Student: Which surface does this nanobody cover on its target, a thioredoxin domain-containing protein from Deferribacter?

The target sequence is: MKKYLILLLIIFIADISYSSNRLSVKEYEGIIKGEKSDVIVVFWASYCPYCKKEIKELHENNLFLSKKNINVILVAIDKIESSAKRAYKKLNVNYPFYLASEELVNHINARFVPITAVYNKKGELVDIAPGYKTFDEILEMLKE

The starting nanobody is: EVQLVESGGGLVQAGGSLRLSCVASGITIEGKAMAWYRQPPGNERDWVATIARYMNLYADSVKGRFTVSRDNAKNTLYLQMNSLEPEDTATYYCWDSRYSIWGQGTLVTVSS

Modelled complex:
């Protein structure tokens, strides 16, 4: 219980702090490492229907993800922040939500979304793929 | 036993090219992410490039000059380094995501 309260507080503080800035590469890597879990990151945009389909499919499988201690993080590449925030609200999911800097977009080569990246508990990139992925395909990316 | 063995390092003039190899044993290289890292003298290990099933990623400092590839038949990961600069001087390491293991490294020295 206290772990989840501390985690929620950290996320809330990060959201407030980040409202004036987009995630740099270093900040992104810090967030991934801070999860101390397997992490699925979806790079997406408000104008991307396949991104939204992938995110909703992850959400439909939240019980499985929770049981396996797999966290999901959403990173929007939208140039217009308000567009990303509105689209995120409409998705009605509870995943942490961030905006990417141009530095981060270039680092991941996220010009064509969705991009799904999976990280291990040490924060190391295990797999990355462009294009819509089904839930089963994302699980395959996580599998050894 | 899973091993990664890098080779192909050496001394090269600025503007030159080298191709590094990483031969894997005890594991097939096909599939999940593999990467190249480098450690410049007196510095921490920096990410250089990642190859995954459907896409490759590069550090900004090497984009357009370096190419990562793999030959599944030879079980070998490659790093083609073109237009080398003195700041590319480092020990280069191969990394495998499945076992989270490193090779011993191969030294690249770029002289001006």

Tutor: It covers the target's strand from Val126 to Pro130, the loop leading into it, Ile115 on another strand, a helical patch around His107, and the chain's end. Numbering is sequential along each chain, with no antibody scheme. All structures and binding outcomes here come from computation, not measurement.

Student: Take R53S with S100Y. The binder's Arg53 grazes the target's Asp127, and Ser100 hydrogen-bonds to Glu124. Is the prediction better, worse or a tie?

Tutor: Far worse, with no reliable pose. Losing a positive charge near Asp127 or replacing a small hydrogen-bonding group with a ring could each hurt. The start remains the incumbent, our best design so far.

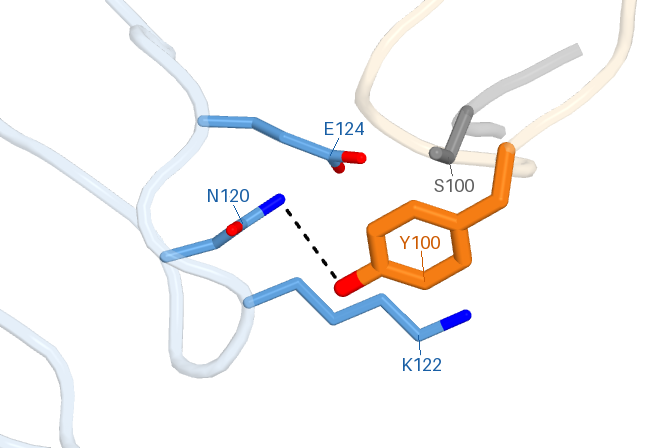
S100Y is shown near the target's Lys122 and Glu124, with the old side chain gray, the new one orange and target residues blue. Each close-up shows one of several predicted models, with close polar atoms joined by dashes; some don't hold up in repeat predictions, and the text doesn't count them.

Student: Are M55A and S97V a predicted improvement? The binder's Met55 rests against the target's Ile115, Ile128, Ala129 and Pro130, while Ser97 brushes Leu125 and Val126.

Tutor: No, a large step backward, and the binder cannot be placed confidently. Alanine probably leaves that hydrophobic patch unfilled, though this pair cannot separate the mutations.

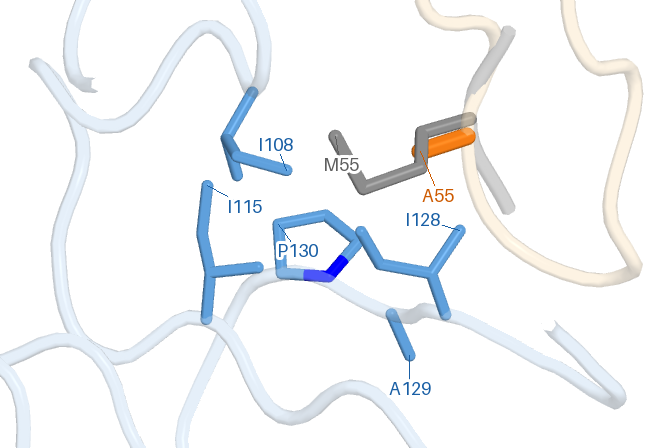
M55A is shown with the target's Ile115, Ile128, Ala129 and Pro130.

Student: Are A52L and R98T expected to bind worse? The binder's Ala52 just reaches the target's Asp127 and Ile128, and Arg98 lies against Glu144.

Tutor: Yes, much worse, without a dependable pose. Leucine may crowd the strand, while threonine gives up a positive charge beside an acidic residue.

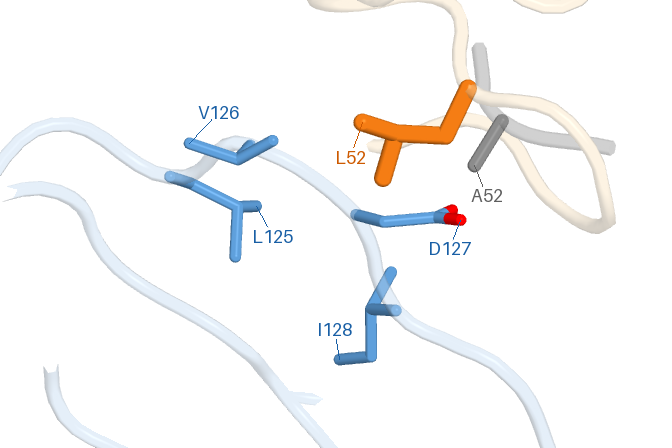
A52L is shown beside the target's strand at Val126, Asp127 and Ile128.

Student: With S97L and S100N, is predicted binding gained or reduced? These are the CDR3 serines that brush the target's Leu125 and Val126 and bond to Glu124, respectively.

Tutor: Greatly reduced, and the pose is uncertain. Both replacements are larger, so space may be tight here.

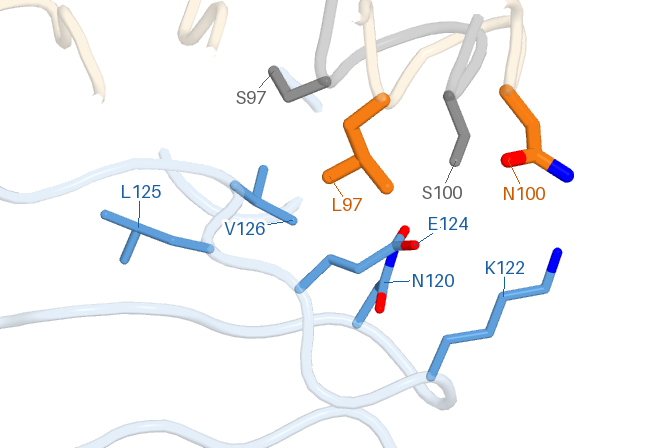
S97L and S100N are shown near the target's Glu124, Leu125 and Val126.

Student: How would you tag K32M with Y99M? The binder's Lys32 contacts the target's Val126, Asp127 and Met141 and hydrogen-bonds to the Lys143 backbone. Tyr99 skims Glu144.

Tutor: Predicted worse. Neither methionine holds a steady contact, and the backbone hydrogen bond between the binder's Ala33 and the target's Val126 disappears. Methionine lacks lysine's charged tip, so CDR1 may lose an anchor.

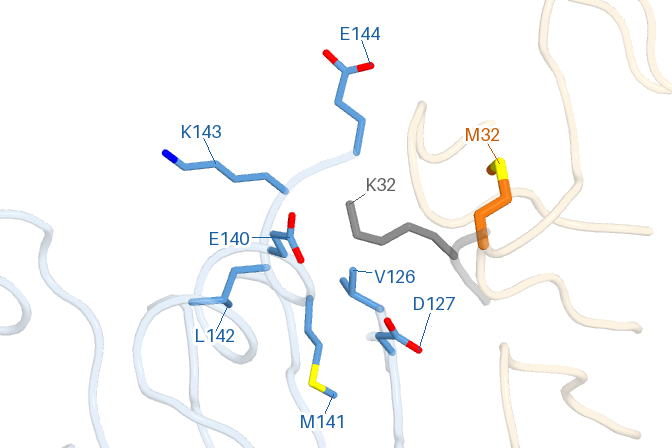
K32M is shown with the target's Val126, Asp127, Met141 and Lys143.

Student: Do A52N and S97Q improve the prediction? Both old residues touch the target lightly, Ala52 at Asp127 and Ile128, Ser97 at Leu125 and Val126.

Tutor: No, it falls a long way, with no trustworthy pose. A lightly touching residue need not have room to grow, and partly buried amides need hydrogen-bond partners they may not find here.

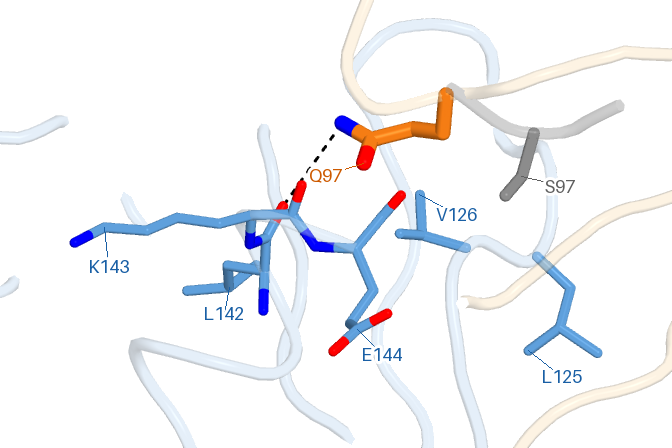
S97Q is shown near the target's Leu125 and Val126.

Student: Will M55D with L57W be predicted to bind worse? The binder's Met55 covers the patch around the target's Ile115, and Leu57 nestles against Ile108 and Ile128.

Tutor: Yes, far worse, and no convincing pose emerges. Burying aspartate among hydrophobic groups is costly, and tryptophan may be too bulky.

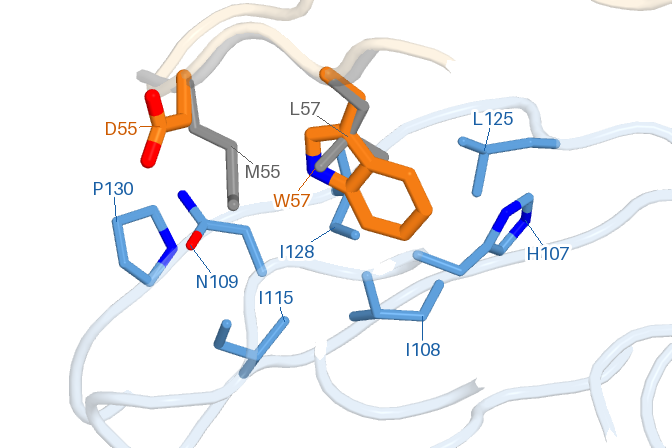
L57W and M55D are laid onto the earlier design's pose, near the target's Ile108, Ile115, Ile128 and Pro130.

Student: Do Y54R and Y99T raise or reduce modelled binding? The binder's Tyr54 leans on the target's Ala129 and Pro130, and Tyr99 only skims Glu144.

Tutor: They reduce it, leaving the pose in doubt. Aromatic rings sit well against proline, so arginine may be a poorer partner, though Y99T could contribute.

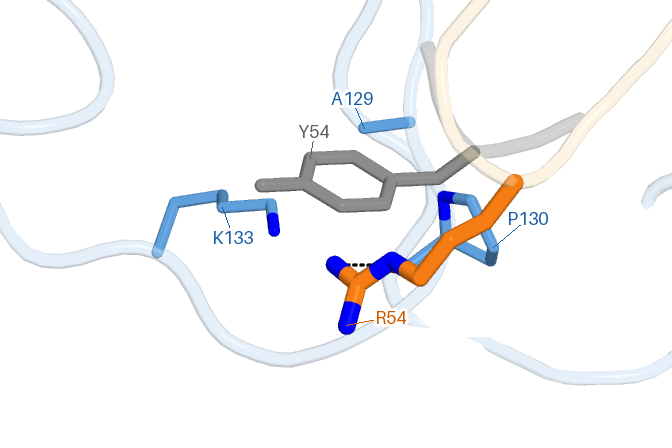
Y54R is shown with the target's Ala129, Pro130 and Lys133.

Student: Better, worse or tie for A33I with L57N? The binder's Ala33 touches the target's Val126 and shares a backbone hydrogen bond with it. Leu57 meets Ile108 and Ile128.

Tutor: Far worse by prediction, with no settled pose. Asparagine seems ill suited to those isoleucines, but either mutation could be responsible.

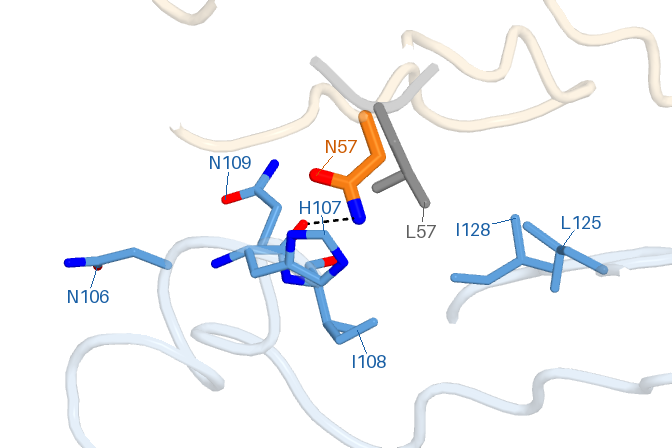
L57N is shown near the target's Ile108 and Ile128.

Student: Is A33I alone, at that same contact with the target's Val126, an improvement?

Tutor: No, a large predicted step backward, again without a reliable pose. Isoleucine branches right beside the backbone, which may obstruct the close approach to the strand. Since A33I suffices for the drop, the previous design says little about L57N.

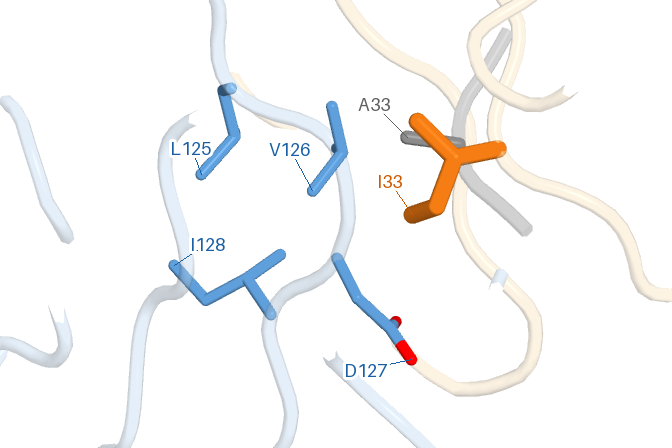
A33I is shown beside the target's Leu125, Val126 and Asp127.

Student: Are A33L and S97T expected to bind worse? Ala33 has its backbone bond to the target's Val126, and Ser97 its faint contact with Leu125 and Val126.

Tutor: No, better, and both mutations enter the incumbent. Leu33 spreads across the target's Leu125, Val126 and Asp127, while Thr97 sits against Glu124. The backbone bond at 33 goes, as do Lys32's bond to Lys143 and the contacts of the binder's Trp95 and Ser100 with Glu124. Closer packing may outweigh those losses, and leucine branches farther out than isoleucine, but neither mutation can take sole credit.

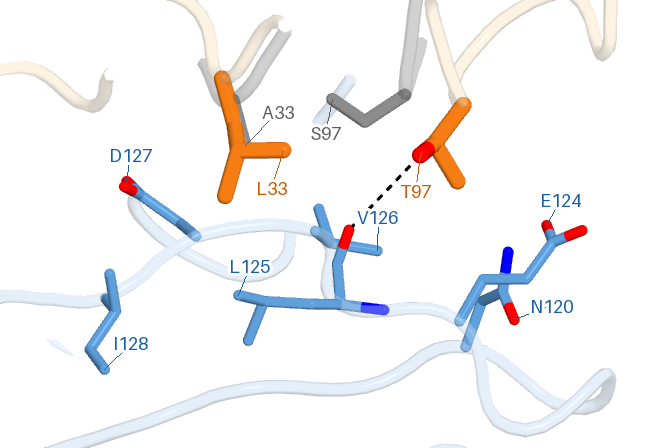
A33L and S97T are shown with the target's Glu124, Leu125, Val126 and Asp127.

Student: Is predicted binding gained or reduced with L57I and T97S? The binder's Leu57 contacts the target's Ile108 and Ile128, and Thr97 contacts Glu124.

Tutor: Reduced. Ile57 only grazes His107, Ile108, Asn109 and Leu125, and Ser97 returns to brushing Leu125 and Val126. The binder's Trp95 and Ser100 regain their Glu124 contacts, but that apparently cannot offset looser packing at the mutated sites.

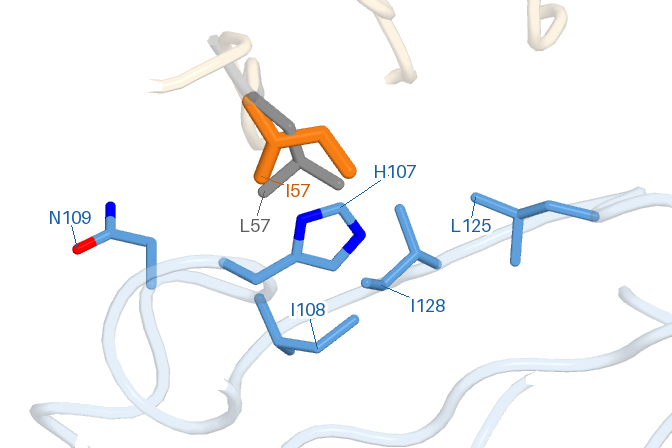
L57I is shown with the target's His107, Ile108, Leu125 and Ile128.

Student: What tag does K32R get? In the incumbent, Lys32 just reaches the target's Glu144.

Tutor: A predicted tie, so lysine stays. Arg32 makes no lasting contact, suggesting this position is now peripheral. The binder's Arg98 gains hydrogen bonds to the backbone of the target's Met141 and Lys143, with no evident net benefit.

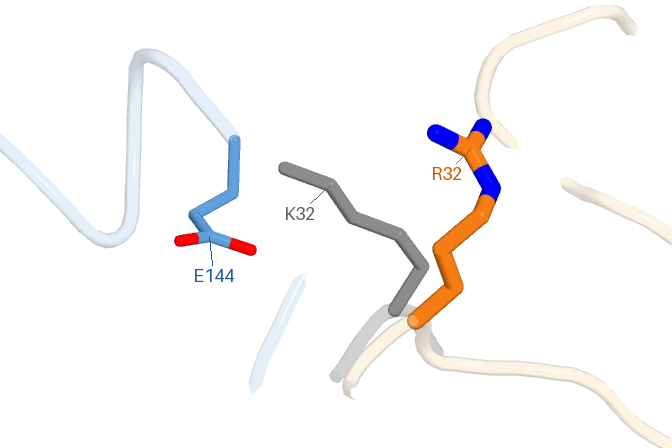
K32R is shown near the target's Glu144.

Student: Do L33Q and M55I improve on the incumbent? The binder's Leu33 lies along the target's Leu125 to Asp127, and Met55 against Ile115 and Ile128 to Pro130.

Tutor: No, the prediction is far worse, with no credible pose. Glutamine makes a hydrophobic contact polar, and isoleucine may lack methionine's reach and flexibility.

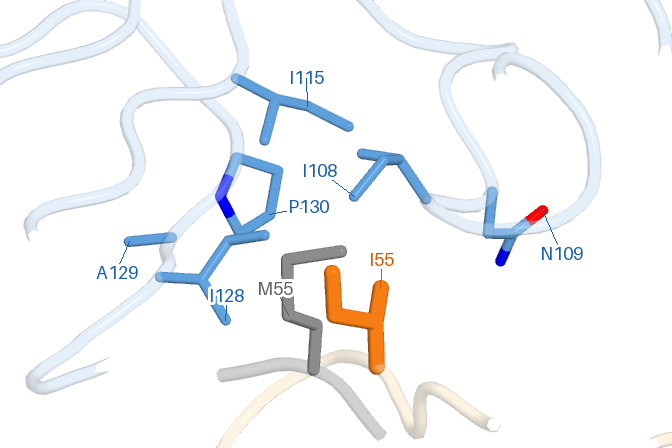
M55I is shown with the target's Ile115, Ile128, Ala129 and Pro130.

Student: Should T50W with S100D bind worse? The binder's Thr50 brushes the target's Leu125, and Ser100 now hydrogen-bonds to Lys122.

Tutor: Yes, far worse in the model, and the placement is unreliable. Tryptophan may not fit, and although aspartate could pair with Lys122, nearby Glu124 could repel it.

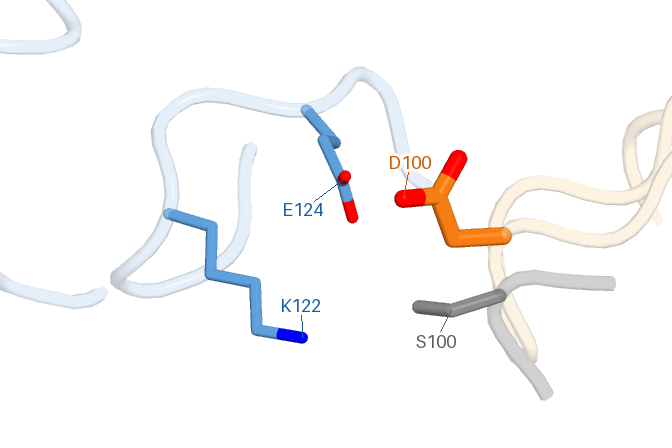
S100D is shown with the target's Lys122 and Glu124.

Student: Is binding gained or reduced with T97V, where the binder's threonine rests against the target's Glu124?

Tutor: Gained, by prediction, and Val97 joins the incumbent. It keeps the same contact. Swapping hydroxyl for methyl preserves the shape, so the site may favor a compact nonpolar group against glutamate's carbon stem. This also casts suspicion on M55A in the earlier pair with S97V, although the background differed.

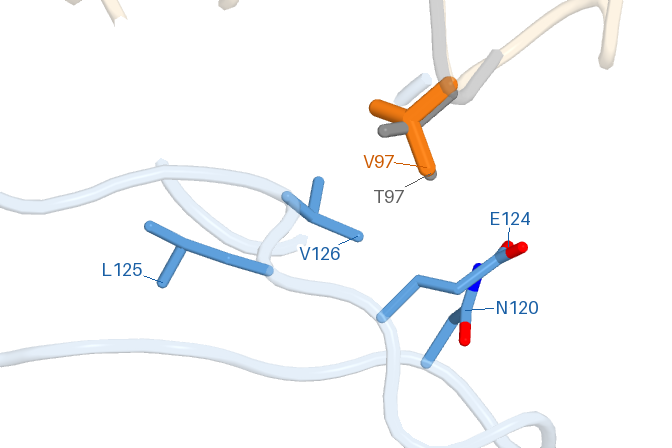
T97V is shown with the target's Asn120, Glu124, Leu125 and Val126.

Student: How does N56T with Y99S rate? Neither the binder's Asn56 nor its Tyr99 has a steady target contact here.

Tutor: Predicted better, and both are carried forward. Thr56 just reaches the target's Asn109, while Ser99 makes no steady contact. The contacts don't explain the gain or show which mutation matters.

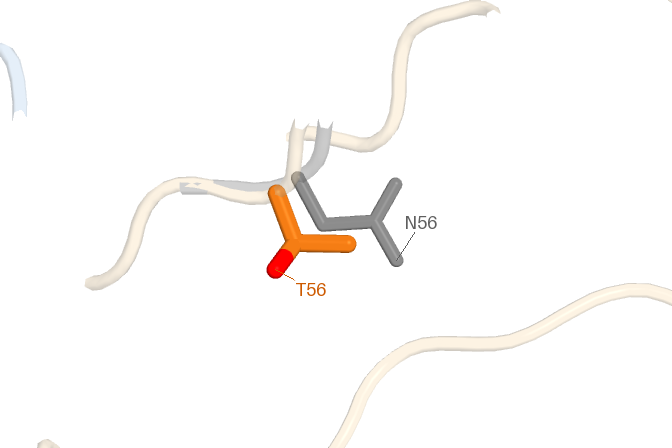
N56T is shown with no target residue close enough to be drawn.

Student: Are L33F and W95S an improvement? The binder's Leu33 covers the target's Leu125, Val126 and Asp127, and Trp95 is back against Glu124.

Tutor: No, a large predicted step backward. Phe33 touches the same residues and the binder's Arg98 gains a hydrogen bond to the Val126 backbone, but Ser95 loses hold of the target. Removing the big tryptophan ring may be the cost, though phenylalanine could also fit poorly.

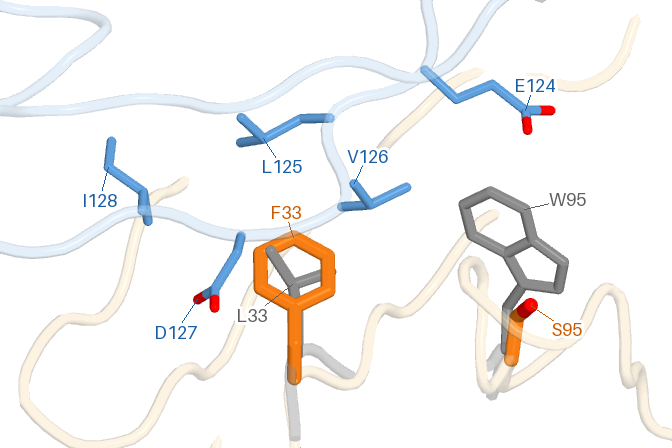
L33F and W95S are shown with the target's Glu124, Leu125, Val126 and Asp127.

Student: Which design is best overall?

Tutor: The one carrying A33L, N56T, S97V and Y99S. It is predicted to bind far better than the start, with a confidently modelled interface.

Its sequence is: EVQLVESGGGLVQAGGSLRLSCVASGITIEGKLMAWYRQPPGNERDWVATIARYMTLYADSVKGRFTVSRDNAKNTLYLQMNSLEPEDTATYYCWDVRSSIWGQGTLVTVSS

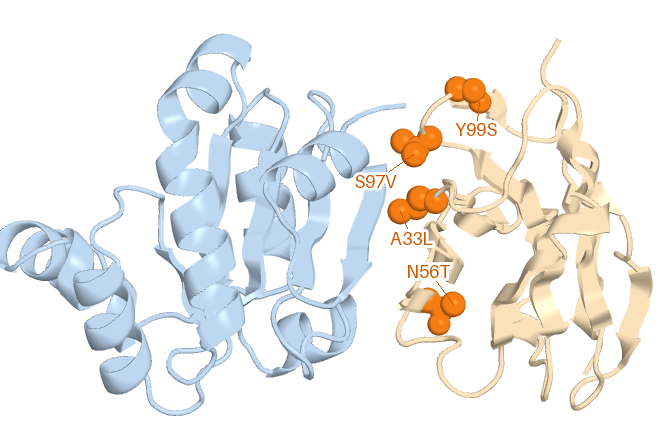
The whole final complex is shown with the target pale blue, the binder pale orange and side chains that differ from the start as orange spheres.

Student: What does this target want from a binder?

Tutor: The predictions favor closely fitted hydrophobic side chains along its strand and the neighboring patch. That means leucine at binder position 33 over the target's Leu125 to Asp127, flexible methionine at 55 against Ile115 and Ile128 to Pro130, leucine at 57 against Ile108 and Ile128, and an aromatic Tyr54 on Pro130. At the target's Glu124, they favor compact Val97 alongside Trp95.

Around these, the binder's Arg98 meets the target's Glu144, and the framework contributes Trp47 against His107 and Lys63 bonded to the Asn106 backbone. Thr56 and Ser99 are favored together, for unclear reasons.

The predictions disfavor isoleucine at 33, polar or charged groups on the hydrophobic contacts, shrinking 55 or 95, and enlarging 50, 52 or 100. Only the first is isolated by a single mutation, so the others are more tentative. Extra hydrogen bonds do not reliably improve predicted binding here, and side-chain fit seems to matter more.